Minibinder design against a bacterial phosphate transport regulator

The target was a bacterial phosphate transport regulator, or possibly one domain of it. The binding site was a mostly helical surface where hydrophobic side chains lay among acidic and basic ones.

Target sequence: MPRWRLRLVPRDESFFELFVKQARNIEVAADALLDLISDYRDVEAKASHLRDLEHEGDEMTHEVMRRLNTVFVTPLDHEDIHKITSTLDDVLDHMEAAADLFVLHKIDAPLPEMKAQADVLVLATRAVRQAFETLPHYAQLSRYWIEVNRLENDGDRVYRRAVADIFGGDHRALDVLKWKDIIDELEAAIDRLEDVSDVLEAIALKHA

Starting binder, 78 residues: MLSRKIRKLARYVRRHARQPRGWIRVAVEFIEERQESDDPLSEDEASELVAIFFAAYDEVVKNGGSIDDLFRKLEARA

Predicted complex (target, then binder):
Amino acid sequence: MPRWRLRLVPRDESFFELFVKQARNIEVAADALLDLISDYRDVEAKASHLRDLEHEGDEMTHEVMRRLNTVFVTPLDHEDIHKITSTLDDVLDHMEAAADLFVLHKIDAPLPEMKAQADVLVLATRAVRQAFETLPHYAQLSRYWIEVNRLENDGDRVYRRAVADIFGGDHRALDVLKWKDIIDELEAAIDRLEDVSDVLEAIALKHA
Amino acid sequence: MLSRKIRKLARYVRRHARQPRGWIRVAVEFIEERQESDDPLSEDEASELVAIFFAAYDEVVKNGGSIDDLFRKLEARA
């Protein structure tokens, strides 16, 4: 191939394509976490799969950051790109941490509320992936951040029910502590997805 | 004596976790080691210790506090 034709070939993936790649990986991780909780067997292997997905996501985050440092023209403010990729990485990190805690704490069986939190994560990660797939069509983002905000409200209700159930029952203190550790990681993942939706809303306003 | 146990928990968490996310995990480790020892907590003592831990934990996390804030809150409840 002549050298001048190499300059005409599209370069690496755009920032929008990188965000979709991150969001898709996170959606896969949410599906894997729901599977771990819903079909509670081979838990160490399933948790190891979450760790692999987290490592892949970390590499994607580093790629976005390296590219941000080397290009002059970006489709979004540098601070927005940084916030998007770091917040998406945090979602994945919390999901992997939750999966690891099932192994670390030797949980006998997941609580029903943990499955409900994972159901919210699957729906919210899907909405976030769909939102990034619409870029650069900013006018269409509103239905997705509205959906994520509604899902976060559902997650909050599930979280409050879980806390009430584990503290309100006749449970061993150590079990309560171990369950709360996992419930908090799942809630944190949901909260980070709402943070992504807040960034998407801010971006839509900037490009209105 | 529960107040000594609270102070031991506070020191252990401060030594082993800087970020709020690790505080519960480290508290689990502390209590597990104690329950496997020659002098385990009774279930009533463990329940009270966990309740005190979460009272301090929830207050500190709500306010965006540090490990030092958690340590002080736990010691105040000792």

The binder faced the target with helices 2 and 3. Each candidate was made from the best design so far, called the baseline, and compared with it. All structures and binding outcomes here were computed predictions, not measurements.

The combination R21Y, I24Y and V28A was evaluated for its effect on binding, and the prediction was strongly unfavorable. On binder helix 2, R21 had formed salt bridges with target D93 and E185, while I24 and V28 had rested against target L177 and its neighbors. The candidate could not be placed reliably on the target. Lost charge, added bulk and reduced packing at position 28 were all plausible causes.

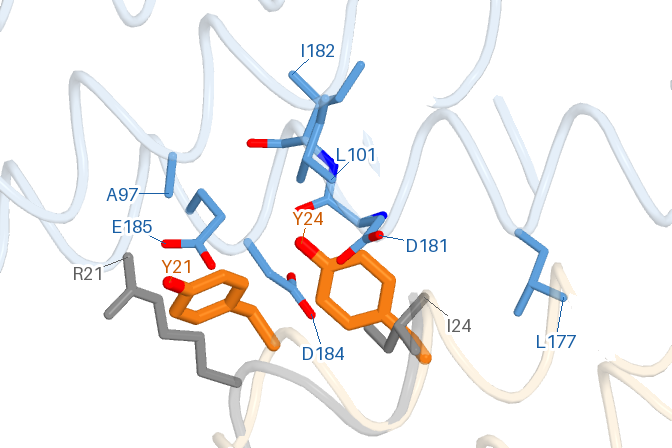
R21Y and I24Y are overlaid on the earlier pose near target L177, D181 and E185, with old side chains gray, new ones orange and target residues blue. The close-ups each come from a single predicted structure, whose polar contacts are dashed; a bond that most other predictions lack is treated as absent in the text.

Carrying V26A, the binder was predicted to bind better, and it became the baseline. Neither valine nor alanine at this helix 2 position made lasting contact with the target, so the contacts did not explain the gain.

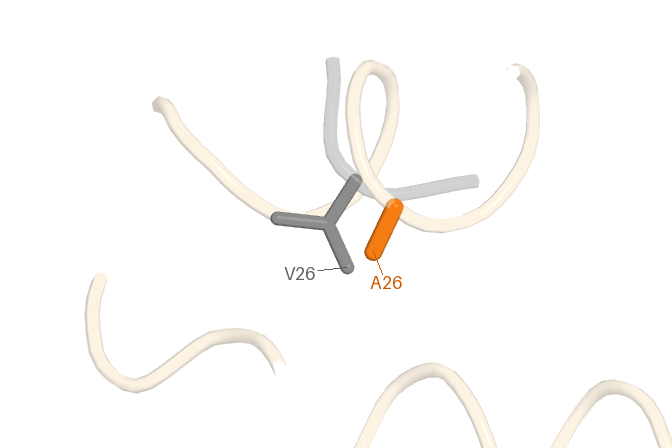
V26A is shown with no target residue close enough to draw.

For the V50K candidate, predicted affinity fell sharply. V50, on binder helix 3, had packed against target A173 and L177, and with lysine no dependable complex emerged. A long, charged side chain was probably hard to bury against these nonpolar residues.

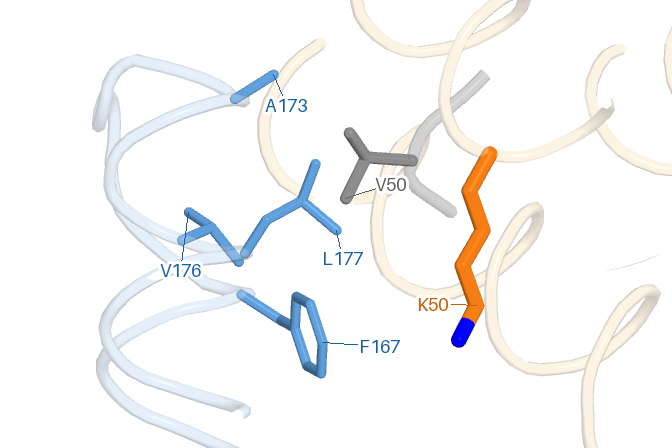
V50K is shown with target F167, A173, V176 and L177.

Judged against the baseline, V28N with E32Y conferred greatly diminished binding in the model. On binder helix 2, V28 had touched target H105, L174, L177 and K178, while E32 had leaned on L174 and paired with K178. The candidate's placement was uncertain. It put a polar amide in a largely hydrophobic contact and removed the acid from a salt bridge, and either could have been responsible.

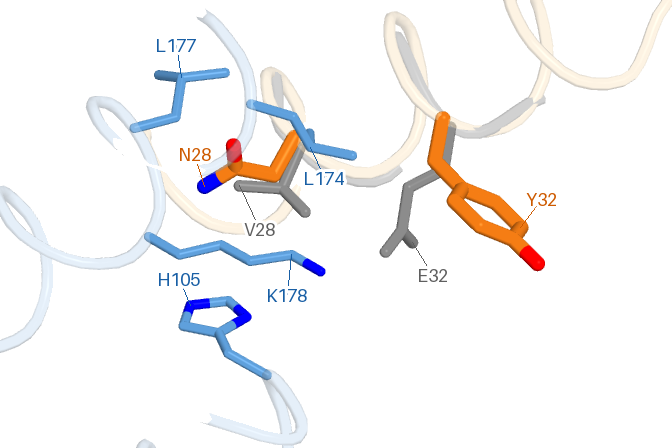
V28N and E32Y are overlaid on the earlier pose near target H105, L174, L177 and K178.

With E32D and F54G, binding was expected to deteriorate severely, and no clear binding mode was found. The shorter aspartate may have struggled to reach target K178. Glycine removed the ring that had covered target F167, L177 and K180, and may also have loosened binder helix 3.

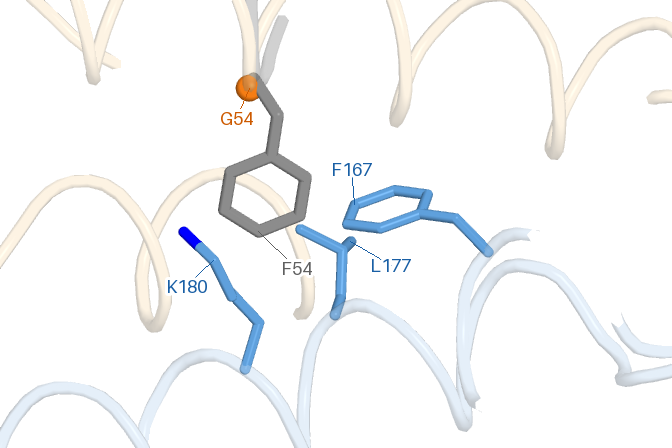
F54G is overlaid on the earlier pose near target F167, L177 and K180.

The A46E candidate gained predicted affinity and was carried forward. On binder helix 3, alanine had only grazed target A173. Glutamate lay against target R172 and L174, forming a salt bridge with the arginine and a hydrogen bond to the leucine's backbone. Its reach and charge appeared to suit this junction of loop and helix. Binder E32 and F54 also gained packing against target K178 and V176, respectively, while binder E43 lost its hydrogen bond to the A173 backbone and binder D58 its salt bridge to target K180.

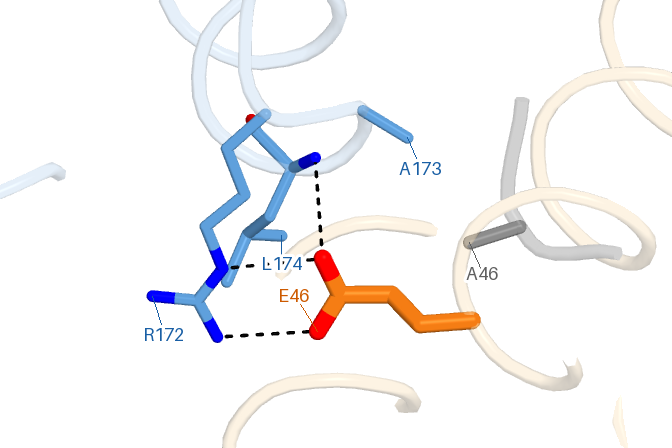
A46E is shown with target R172, A173 and L174.

F54P was evaluated next, and its computed effect on binding was strongly unfavorable. The binder's phenylalanine had spanned target F167, V176, L177 and K180, and the proline candidate had no well-defined position on the target. Proline lacks both the aromatic surface and the backbone amide hydrogen that a helix uses, so lost packing and distortion of helix 3 were both likely.

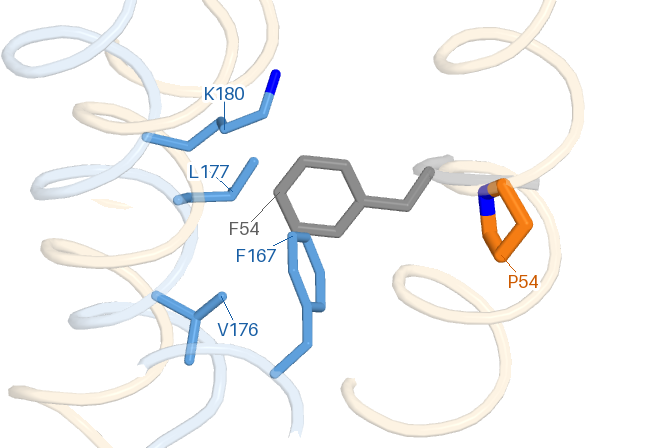
F54P is overlaid on the earlier pose near target F167, V176, L177 and K180.

Carrying L41M and F71Y, the binder improved in modelled binding, and both mutations joined the baseline. Position 41 lay in a binder loop and position 71 on helix 4, neither in steady contact with the target before or after. Binder E36 gained a salt bridge to target K106, and binder E32 lost its packing against target K178. The benefit was presumably indirect and could not be assigned to either mutation.

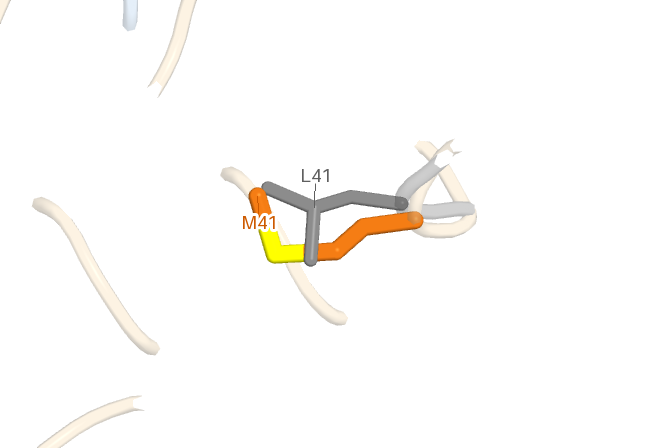
L41M is shown with no target residue within drawing range.

For the candidate with R14L, E36A and S47A, predicted affinity fell. Alanine at position 36 on binder helix 2 gave up the salt bridge to target K106, and binder R21 stopped packing against target E185. Position 14 on helix 1 stayed out of the interface, and position 47 on helix 3 still only brushed target A173. The lost contacts may have contributed, though no mutation was tested alone.

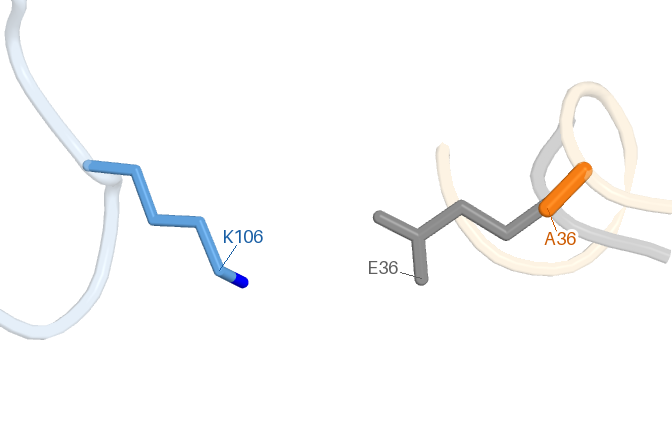
E36A is shown with target K106.

Against the baseline, E29Q with N63Q conferred much weaker predicted binding and left the binder without a reliable pose. E29 on binder helix 2 had scarcely reached target L104, and N63 on helix 3 had no regular partner on the target. These contacts did not account for so large a loss.

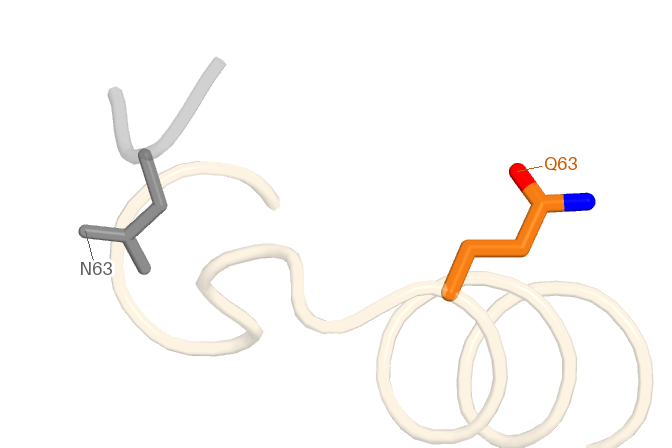
N63Q is overlaid on the earlier pose, with no target residue near enough to draw.

With V13I, binding was expected to persist about unchanged, and the baseline was retained. The mutation added a little hydrophobic bulk on binder helix 1, where neither side chain engaged the target.

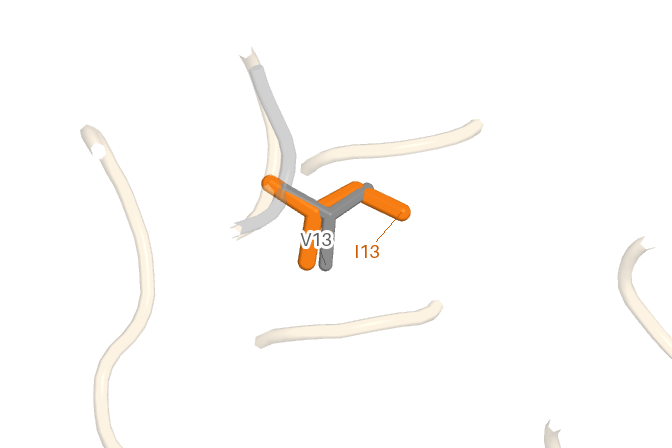
V13I is shown without target residues, none being close enough.

The Y12F candidate roughly kept its predicted affinity and was not adopted. This helix 1 position also lay outside the interface in both forms, which suggested that the binder had little need of the tyrosine hydroxyl.

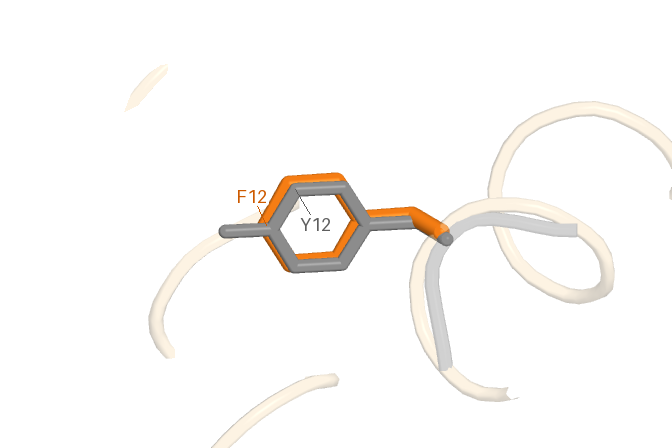
Y12F is shown with no target residue nearby to draw.

R21K, A27T and E32K were evaluated together, and the prediction for binding was strongly unfavorable. All lay on binder helix 2. R21 had bridged target D93 and E185 and rested on H94, whereas lysine only skimmed D181 and E185. K32 reversed the charge that had paired with target K178 and made just glancing contact with L104 and L174. Binder E36 also lost its bridge to target K106, and binder E46 its packing against target R172. New packing of binder T27 against target L177, and of binder V28 against L174, apparently could not offset the lost charge pairs.

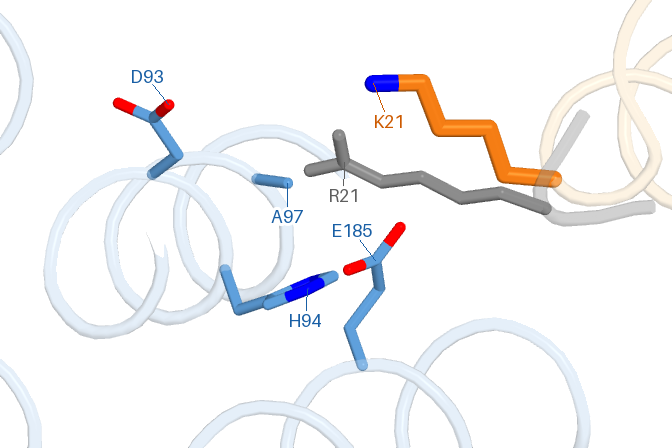
R21K is shown with target D93, H94, A97 and E185.

Carrying L2V, I31V and R34T, the binder was improved in predicted binding and became the baseline. Only position 31 on binder helix 2 touched the target, and valine preserved isoleucine's contact with target L174. Binder A27 now packed against target L177, perhaps because the helix settled differently, but no single mutation could be credited. The salt bridge from binder E36 to target K106 disappeared, suggesting that it was dispensable.

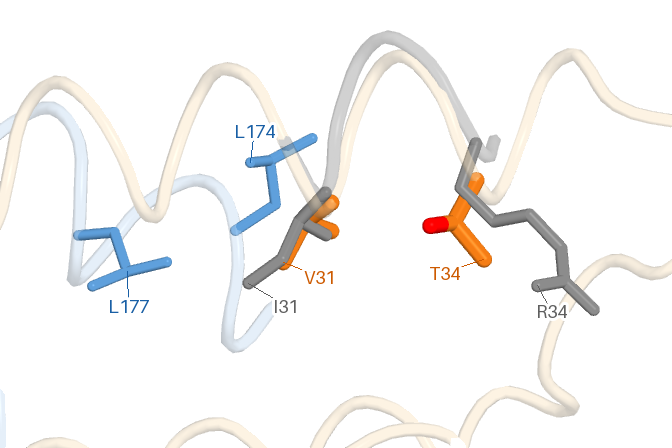
I31V and R34T are shown with target L174 and L177.

For the candidate with R25S and E46D, computed affinity fell steeply. In this baseline, R25 on binder helix 2 lay along target L101 and L104 and formed salt bridges with D181 and E185. Serine offered only a hydrogen bond to D181. Binder D46 rested on target A173 without glutamate's bonds to R172 and the L174 backbone, and binder F54 lost contact with target V176. Both new side chains were probably too short, even though aspartate kept the charge.

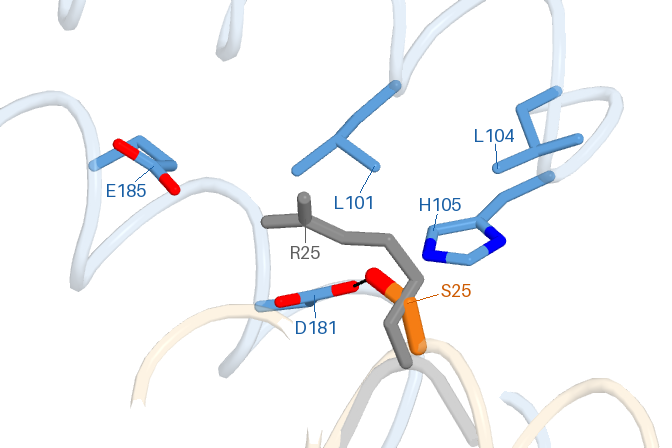
R25S is shown with target L101, L104, H105, D181 and E185.

Judged against the baseline, V50G conferred far poorer predicted binding, with no convincing placement on the target. Glycine removed the side chain that had met target A173 and L177 and may have destabilized binder helix 3. Together with V50K, this suggested a need for a compact hydrophobic residue here.

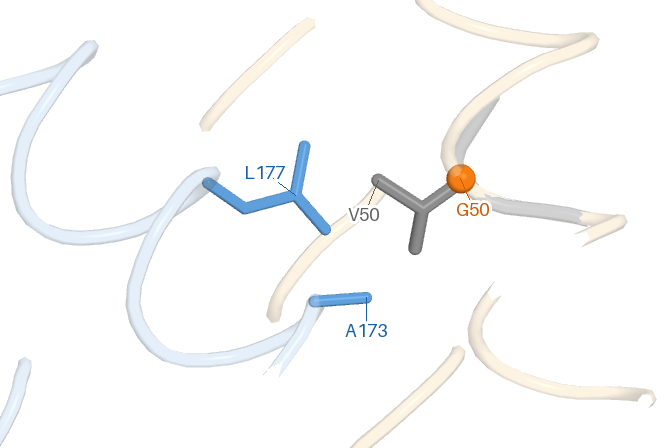
V50G is overlaid on the earlier pose near target A173 and L177.

With Y57H, binding was expected to deteriorate greatly. Y57 on binder helix 3 had hydrogen-bonded to target D184 in the starting design, but by now only grazed K180 and D184. Histidine packed against target Y159, V163 and K180 and hydrogen-bonded to K180, while binder I24 lost contact with that lysine. The new contacts may have reflected a shifted, poorer fit, but they did not clearly explain the loss.

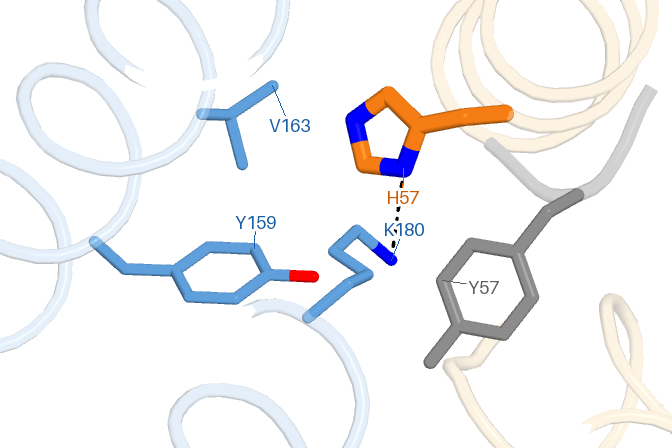
Y57H is shown near target Y159, V163 and K180, with the old binder overlaid on the new pose.

The best design overall carried L2V, V26A, I31V, R34T, L41M, A46E and F71Y. It was predicted to bind far better than the starting binder, and its interface was modelled with confidence.

Final sequence: MVSRKIRKLARYVRRHARQPRGWIRAAVEFVEETQESDDPMSEDEESELVAIFFAAYDEVVKNGGSIDDLYRKLEARA

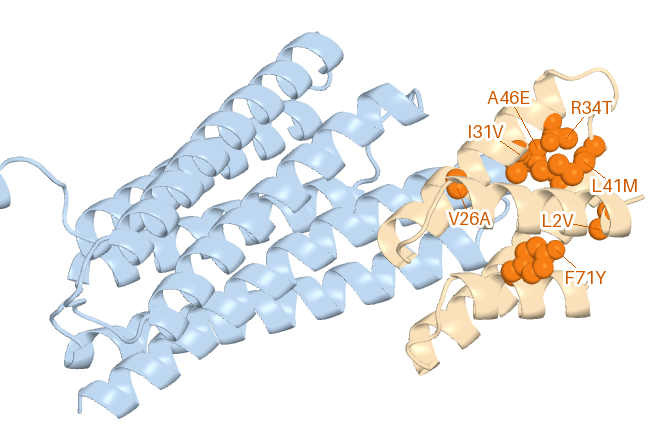
The final complex is shown with the target pale blue, the binder pale orange and the side chains that differ from the start as orange spheres.

The predictions favored a binder that covered the hydrophobic surface around target L174 and L177. Helix 2 did this with the aliphatic I24, A27, V28 and V31, and helix 3 with the compact V50 and aromatic F53 and F54. Around that core they favored long side chains of complementary charge: arginines at binder positions 21 and 25 facing target D93, D181 and E185, glutamate at 32 facing target K178, and glutamate at 46 reaching target R172 and the L174 backbone. Single mutations supported binder E46, V50, F54 and, despite its light contact, Y57. The evidence for the helix 2 contacts came from combined mutations and was less specific.

The predictions argued against charge or glycine at binder position 50, helix-breaking residues at 54, histidine at 57, and combinations that shortened, neutralized or reversed the charged side chains around the core. Some mutations away from the interface improved predicted binding, while others were neutral or harmful, so a lack of target contact did not make a position safe to change.